Side-chain changes in a minibinder against an MBL fold hydrolase

The starting design was a 67-residue minibinder directed at a metallo-β-lactamase (MBL) fold hydrolase from Bacillota. All structures and binding outcomes described here were computed, and none was measured.

Target sequence, possibly one domain of the protein: MKIDSIRVGFISTNCYLLCDEETGVCALIDPGDKPEQVADMVSRSGCRLEYILLTHGHFDHTTAVRPLLEKYPDVPVYIHEKDVTDQPPKHMDMMFSRLPEHNQRYYKEGDTLTLGSLTIRVMETPGHTQGSVCLLVGDVMFSGDTLFRGSCGRTDFAGGDPKAMLASLDRLAALPGNYKVYPGHEGATELDYERRVNPFMTRRLSL

Starting binder sequence: QPTEEELKKVLAKLEKLLKNKKYDEAYDLMEKFKEENDVDDISDEDYMVFFLVEQLYKAKKTGGRIY

Predicted structure:
């Protein structure tokens, strides 16, 4: 398994490329901007793109999806349905507008996706948004905007819920074993480190 | 409602200001434009620029996190 990343957009979102080198397939996670540079990362990997996976529906994680579908017209895009709307963005509710049926897919708690020899597991972690998920692959976690190094996502945007966030962080802390954590913003961390020092997991800070 | 040309011009100015991290100027420009124009009917993609201006401005003013 190989993980590449680029930082994209005005607020430096981490876009990840998850490659199964053994079978030559890959998935994009949170392509938030710079669709040409994201597509170039996919091309340079030598892997075939099988999925676009969204940790949540905020624009800074999703804005390159539609341009990327021009190059990859048959790629399914997965998101939790609670972050999807049929409403136009003029009524900004921090939601992802539904894609055409050909590309639109949904995942929820306990779902799995096969990526070559890899199994991607979906864990619902509401709080930043109602449809926020973490993606678990072996001992790796893509935490979106739920868990950051020493912090967590804001809960004061539309659909945010501070109690749900603290409960989701408790669920992450209760997972067996250690995880390398790849967040939506900032640098990577480890779940064992966050269990020990993260003030929202140790409850030294409240939301 | 603004004309398509008026909207395109203000969005280009806002995007440039955001790229240069001039959030106060972007916010002032957006608010002035909204005072003179009804923006309720503009497209999804265009409204996202206004939303981003508001969120980055508020984060700057509160000293809070952007995400």
């Amino acid at each position: 398994m190989k993980i590449d990343s680029i930082r994209v957009g005005f607020i430096s979102t981490n876009c990840y490329l998850l490659c199964d080198e053994e079978t030559g397939v890959c998935a994009l996670i949170d392509p938030g901007d710079k669709p040409e540079q994201v597509a170039d990362m996919v091309s340079r990997s030598g892997c075939r793109l099988e999925y676009i996976l969204l940790t949540h529906g905020h624009f800074d994680h999703t804005t390159a999806v539609r341009p990327l579908l021009e190059k990859y017209p048959d790629v399914p895009v997965y998101i939790h349905e609670k972050d999807v709307t049929d409403q136009p963005p003029k009524h900004m509710d921090m939601m992802f507008s539904r894609l055409p049926e050909h590309n639109q897919r949904y995942y929820k708690e306990g779902d799995t996706l096969t990526l070559g020899s890899l199994t991607i597991r979906v864990m619902e972690t509401p709080g930043h948004t109602q449809g926020s998920v973490c993606l678990l692959v072996g001992d790796v976690m893509f935490s979106g905007d739920t868990l950051f190094r020493g912090s967590c996502g804001r809960t004061d945007f539309a659909g945010g819920d501070p109690k749900a966030m603290l409960a989701s962080l408790d669920r992450l802390a209760a997972l067996p074993g250690n995880y390398k954590v790849y967040p939506g913003h900032e640098g990577a961390t480890e779940l064992d480190y966050e269990r020990r020092v993260n003030p929202f997991m140790t409850r030294r800070l409240s939301l | 409602q603004p004309t398509e040309e008026e909207l395109k011009k203000v969005l280009a100015k806002l995007e440039k200001l955001l790229k240069n991290k001039k959030y106060d100027e972007a916010y002032d420009l957006m608010e002035k434009f909204k005072e003179e124009n009804d923006v309720d009917d503009i497209s999804d993609e265009d409204y996202m620029v206004f939303f981003l201006v508001e969120q980055l401005y508020k984060a700057k003013k509160t000293g809070g996190r952007i995400y």

The binder lay mainly against target loops. From its first helix, L18 and K19 rested on target F10, and its loop residue D41 formed a salt bridge with target K90. Its third helix, from D44 to L56, covered a largely nonpolar surface made of target F10, I11, F59, P89, M92, M94 and F157. Its C-terminal tail, R65, I66 and Y67, lay along target R154 and reached E186. Mutations below always name binder residues, and each variant was made from, and compared with, the best design so far.

1. The first variant combined F51->L and L56->H in the third helix. F51 had packed against target F59, M92 and M94, and L56 against target I11. In this model, the pair appeared to leave the binder worse at binding the target, and it was dropped. No reliable pose emerged. A more polar histidine may have suited I11 poorly, but its effect could not be separated from that of the leucine.

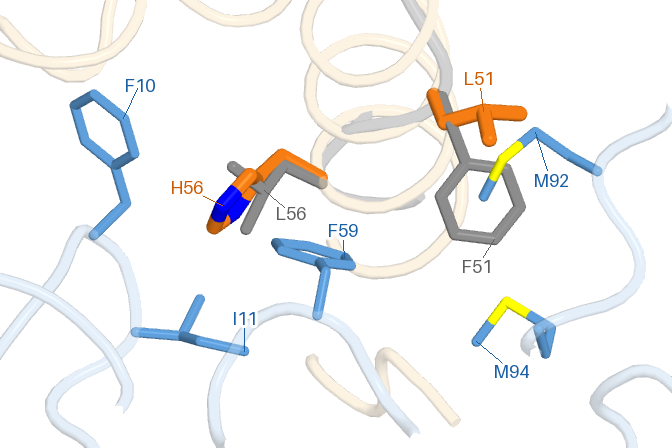
F51->L and L56->H laid onto the earlier pose near target F10, I11, F59, M92 and M94, with old side chains gray, new ones orange and target residues blue. Throughout, dashed lines are the polar contacts of just the one model drawn; the text goes by what most predictions agree on, which may be fewer bonds.

2. R65->W replaced a tail arginine that hydrogen-bonded to the backbone of target C152, packed against target R154 and bonded to it through its own backbone. Under this variant, interaction with the target was predicted to be disfavoured, and R65 stayed. The binder could not be placed with confidence. A rigid indole probably could not reproduce the reach and hydrogen bonding of arginine.

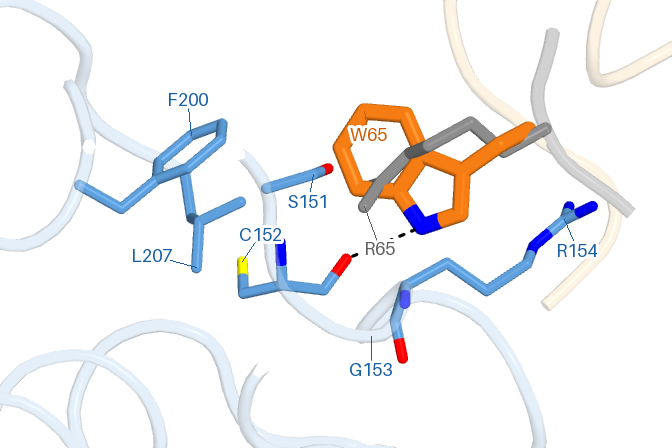
R65->W beside target S151, C152, G153 and R154.

3. D44->E, F51->I and R65->G were made together. D44 had touched target P89, F51 the patch around target F59, and R65 target C152 and R154. What they produced was weaker predicted binding, and none was kept. The pose was uncertain. Glycine removes the side chain that bonded to C152 and loosens the backbone, a plausible cause, although the other mutations may have contributed.

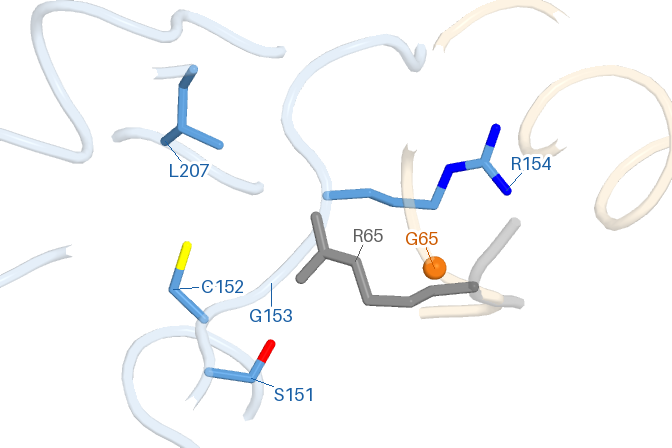
R65->G beside target S151, C152, G153 and R154.

4. I66->Q altered the tail residue that packed against target I11. This variant probably bound less strongly, according to the prediction, and was set aside. No dependable placement was found. As a lone mutation, it suggested that a polar amide was a poor substitute for a branched hydrocarbon against I11.

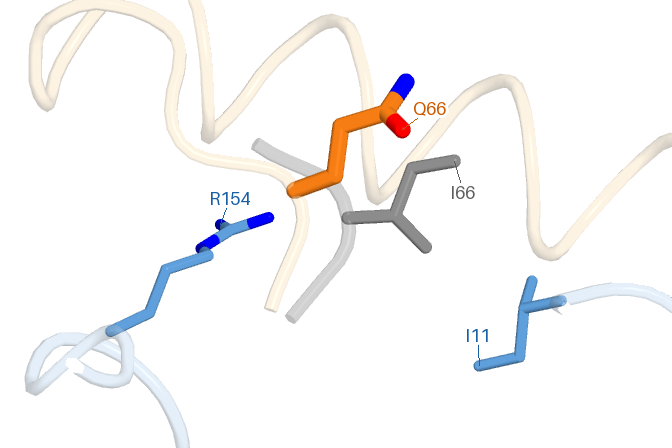
I66->Q with target I11 and R154.

5. The next variant carried E15->M, D44->Y and L52->M. E15 had only grazed target F10, D44 had met target P89, and L52 had lain on target F10 and F59. In the model, these appeared to leave binding about the same, so the starting design was retained. M15 made no lasting contact. Y44 packed on target F59, P89 and M94 and hydrogen-bonded to the F59 backbone, while M52 touched F10, I11 and F59. Binder F51 lost target M92 and M94, so gains and losses may have cancelled.

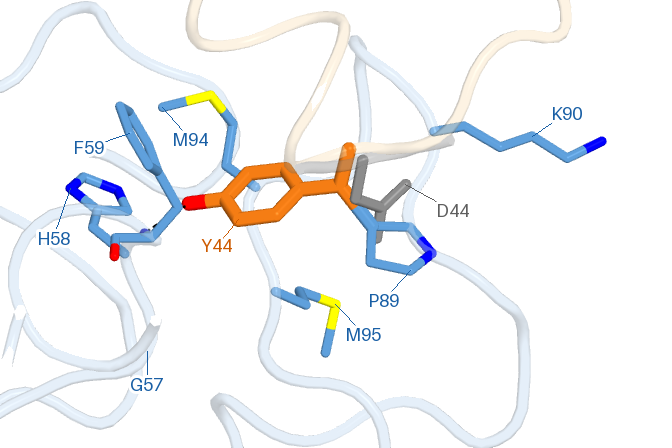
D44->Y, with the old binder laid onto the new pose, near target F59, P89 and M94.

6. L52->R put a charged side chain where leucine had packed on target F10 and F59. Under this variant, the predicted interaction was essentially unaffected, and the mutation was not adopted. R52 found no steady partner. Binder I42 and D44 gained hydrogen bonds to target H91, while K19 left target F10 and D44 left target P89. The leucine's packing thus seemed dispensable, or at least replaceable by contacts elsewhere.

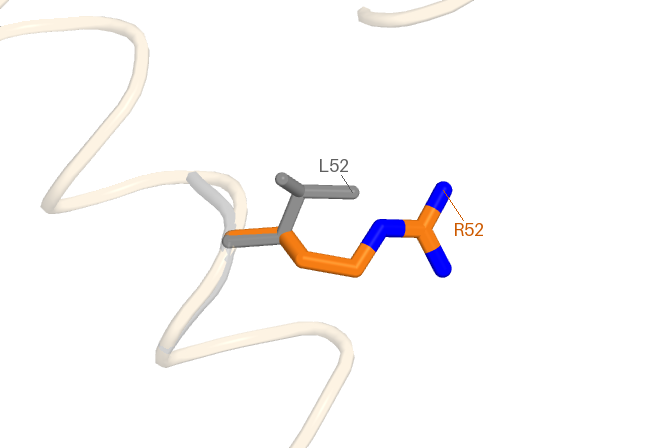
L52->R, with the old binder laid onto the new pose and no target residue close enough to be drawn.

7. R65->T and Y67->K both changed the tail. R65 had held target C152 and R154. Y67 had packed on target F148, H185 and E186, hydrogen-bonded to E186 and paired its backbone with that of R154. What the pair produced was weaker modelled binding, and it was discarded. The complex had no trustworthy pose. Threonine is much shorter than arginine, and lysine, although opposite in charge to E186, lacks a ring for packing; either loss could have mattered.

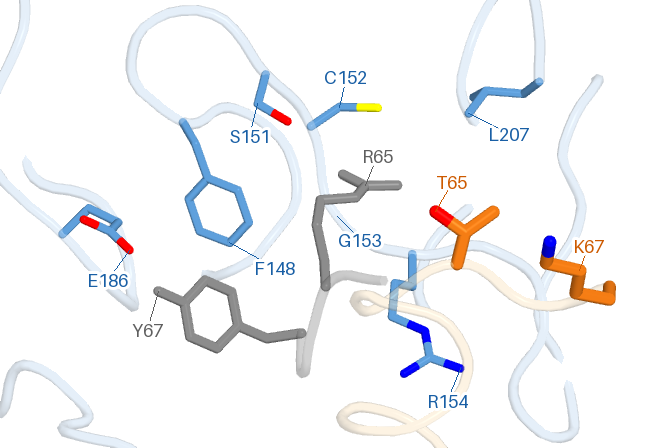
R65->T and Y67->K laid onto the earlier pose near target F148, C152, R154 and E186.

8. D44->E, K60->S and I66->F came next. D44 had rested on target P89 and I66 on target I11, whereas K60 had no regular contact. The variant was predicted to bind less strongly and was not carried forward. Its position on the target was unresolved. Phenylalanine may have been too bulky at position 66, though the other mutations could not be excluded.

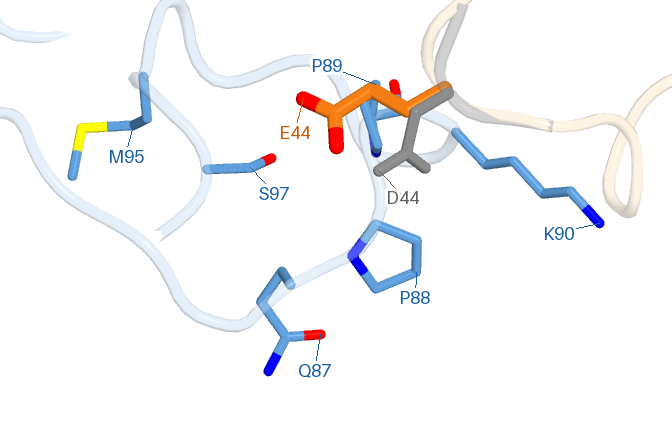
D44->E laid onto the earlier pose near target P88, P89, K90 and S97.

9. D44->Y, L52->A and G64->K were combined. D44 had touched target P89 and L52 target F10 and F59, while G64, just before R65, had no steady contact. In this model, they appeared to leave the binder better at binding, and the variant became the best design so far. Y44 packed on target F59 and P89 and hydrogen-bonded to the M95 backbone, and A52 only brushed F10 and I11. K64 formed a salt bridge with target D156, despite the like charge of nearby R154. Binder Y47, M48 and F51 gained target F59, T63 and F157 respectively, though K19 lost F10 and F51 lost M92. Since Y44 had also appeared in neutral variant 5, the salt bridge or the smaller residue 52 may have helped, but neither was tested alone.

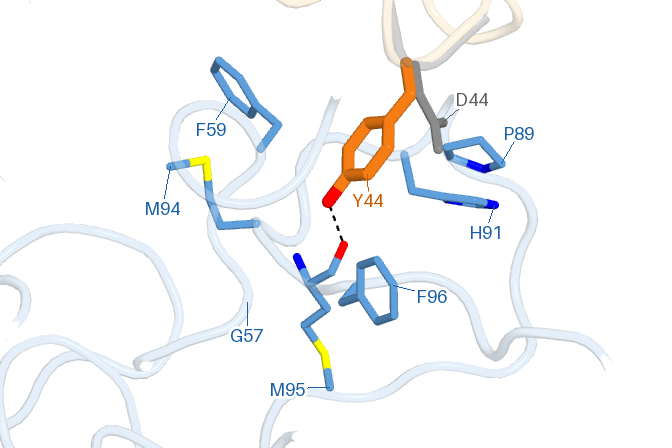
D44->Y, with the old binder laid onto the new pose, near target F59, P89 and M95.

10. This variant introduced Y47->I, F51->W and R65->Q. Y47 had packed on target F59 and M92, and F51 on target I11, F59, M94 and F157. R65 had hydrogen-bonded to target S151 as well as C152 and R154. Interaction was computed to be disfavoured, and the mutations were dropped. No convincing pose was obtained. Tryptophan may have crowded the interface, and the result also fitted the earlier losses whenever R65 was replaced.

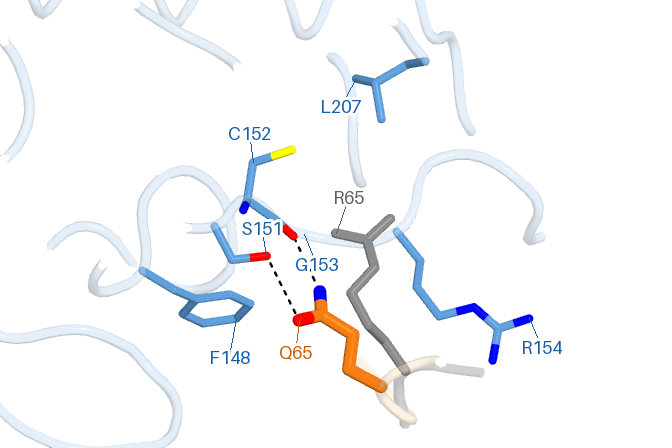
R65->Q beside target F148, S151, C152 and R154.

11. L18->A, K64->Y and I66->A changed the residues that met target F10, D156 and I11 respectively. What they produced was far weaker predicted binding, and all were rejected. The binder could not be reliably positioned. Trimming nonpolar contacts in both the first helix and the tail while removing a salt bridge probably cost too much at once.

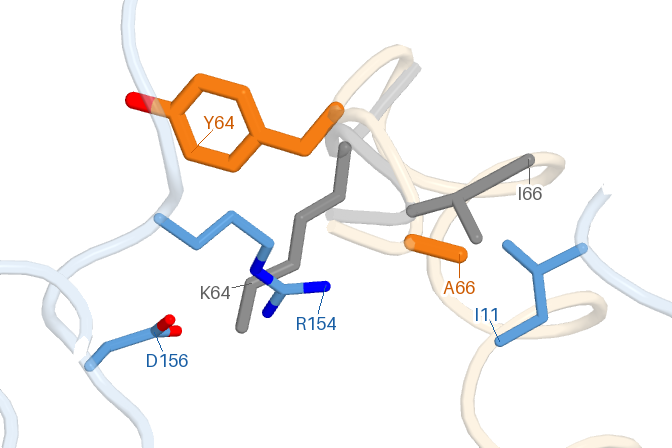
K64->Y and I66->A with target I11, R154 and D156.

12. F51->S, L56->Y and K64->Y followed. F51 had lain among target I11, F59, M94 and F157, L56 had by now only skimmed target F10, and K64 had paired with target D156. The variant was expected to bind less strongly and was not kept. S51 touched only F59. Y56 packed on F10 and hydrogen-bonded to its backbone, and Y64 lay on R154 and D156 without a salt bridge. Binder Q55, R65 and Y67 gained packing, but Y44 and Q55 lost hydrogen bonds and Y47 left F59. The new contacts apparently did not repay the lost pairing and packing.

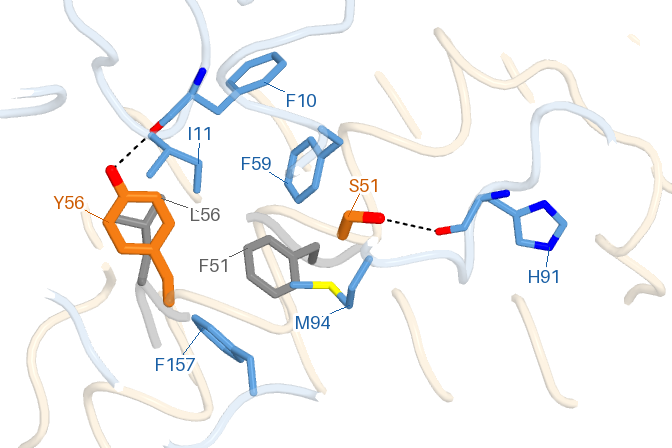
F51->S and L56->Y with target F10, I11, F59, M94 and F157.

13. F51->N alone replaced the ring that packed on target I11, F59, M94 and F157. In this model, it appeared to leave the binder far better at binding, and the variant became the best design so far. N51 packed on target F59, H91 and M92 and hydrogen-bonded to the backbones of H91 and M92. Binder Y44 exchanged its bond to target M95 for one to T62, and A52 gained F59 as Y47 lost it. Q55 gained I11 but lost its bond to R154. The amide probably satisfied backbone groups in the target loop that leucine, isoleucine and tryptophan could not, and that serine may have been too short to reach.

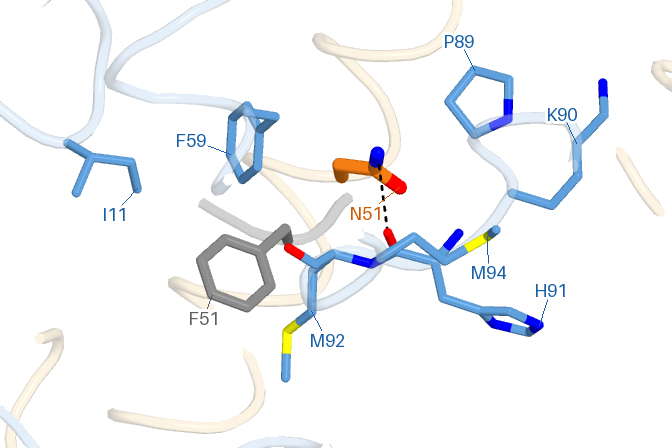
F51->N among target F59, H91, M92 and M94.

14. E15->L changed a first-helix residue that now packed on target F10. Under this variant, the modelled interaction was disfavoured, so E15 remained. L15 still packed on F10. Binder D40 gained a salt bridge with target K90 and Y44 reached target M92, while A52 lost F10. These contacts did not clearly explain the decline.

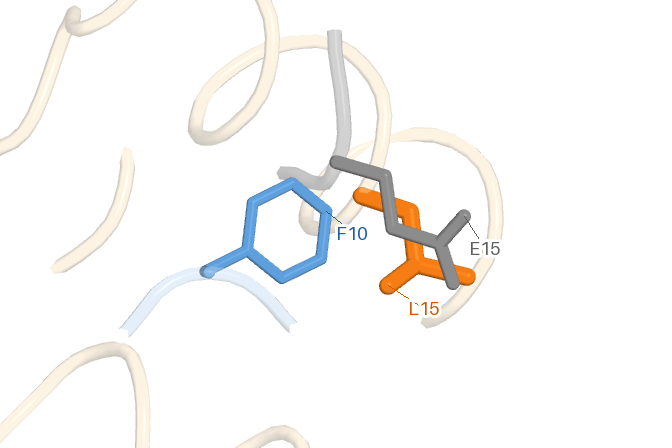
E15->L beside target F10.

15. N20->Q and M48->A were made together. N20 had no consistent target contact, and M48 had packed on target F59, T63 and P89. What they produced was tighter predicted binding, and both were kept. Q20 also stayed clear of the target, while A48 retained F59 and T63 without P89. The smaller side chain may have let the third helix sit closer, although a contribution from Q20 could not be ruled out.

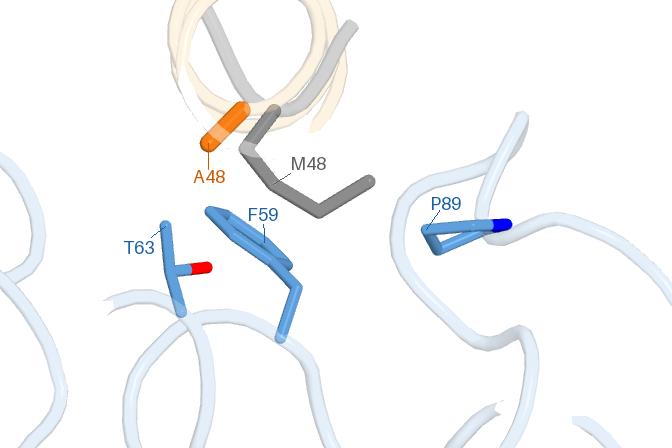
M48->A with target F59, T63 and P89.

Variant 15 was the best design overall, with a confidently modelled interface and far better predicted binding than the start. It carried N20->Q, D44->Y, M48->A, F51->N, L52->A and G64->K. In its final pose, binder Y44 had moved onto target S97, E45 lay against T63 and P67, Y47 met K90, and E54 hydrogen-bonded to the M92 backbone.

Final binder sequence: QPTEEELKKVLAKLEKLLKQKKYDEAYDLMEKFKEENDVDDISYEDYAVFNAVEQLYKAKKTGKRIY

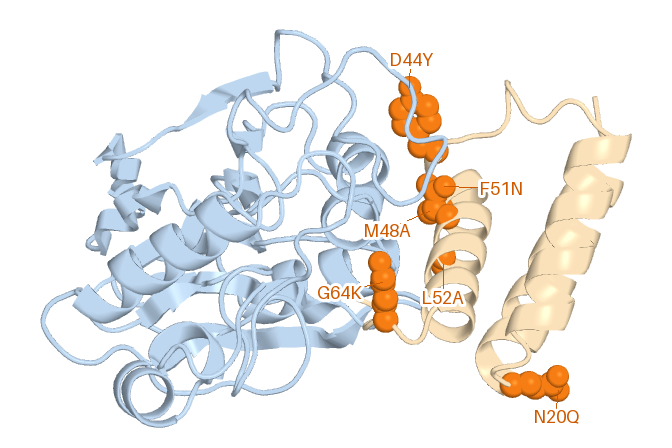
The final complex, with the target pale blue, the binder pale orange and side chains that differ from the start as orange spheres.

For this target, the predictions favoured a third helix with compact side chains facing target F59. The clearest preference was for asparagine at binder position 51, able to hydrogen-bond to the target backbone at H91. Alanines at 48 and 52 and tyrosine at 44 accompanied gains, though only in combinations. Around target F10 and I11, the favoured designs kept nonpolar L18, L56 and I66, but leucine in place of E15 was disfavoured.

In the tail, the predictions favoured lysine at 64 to pair with target D156, arginine at 65 to bond with S151 and C152, and tyrosine at 67 against F148, H185 and E186. Replacing R65, I66 or Y67 is best avoided: every variant that did so was predicted to bind worse, although only R65->W and I66->Q were tested alone.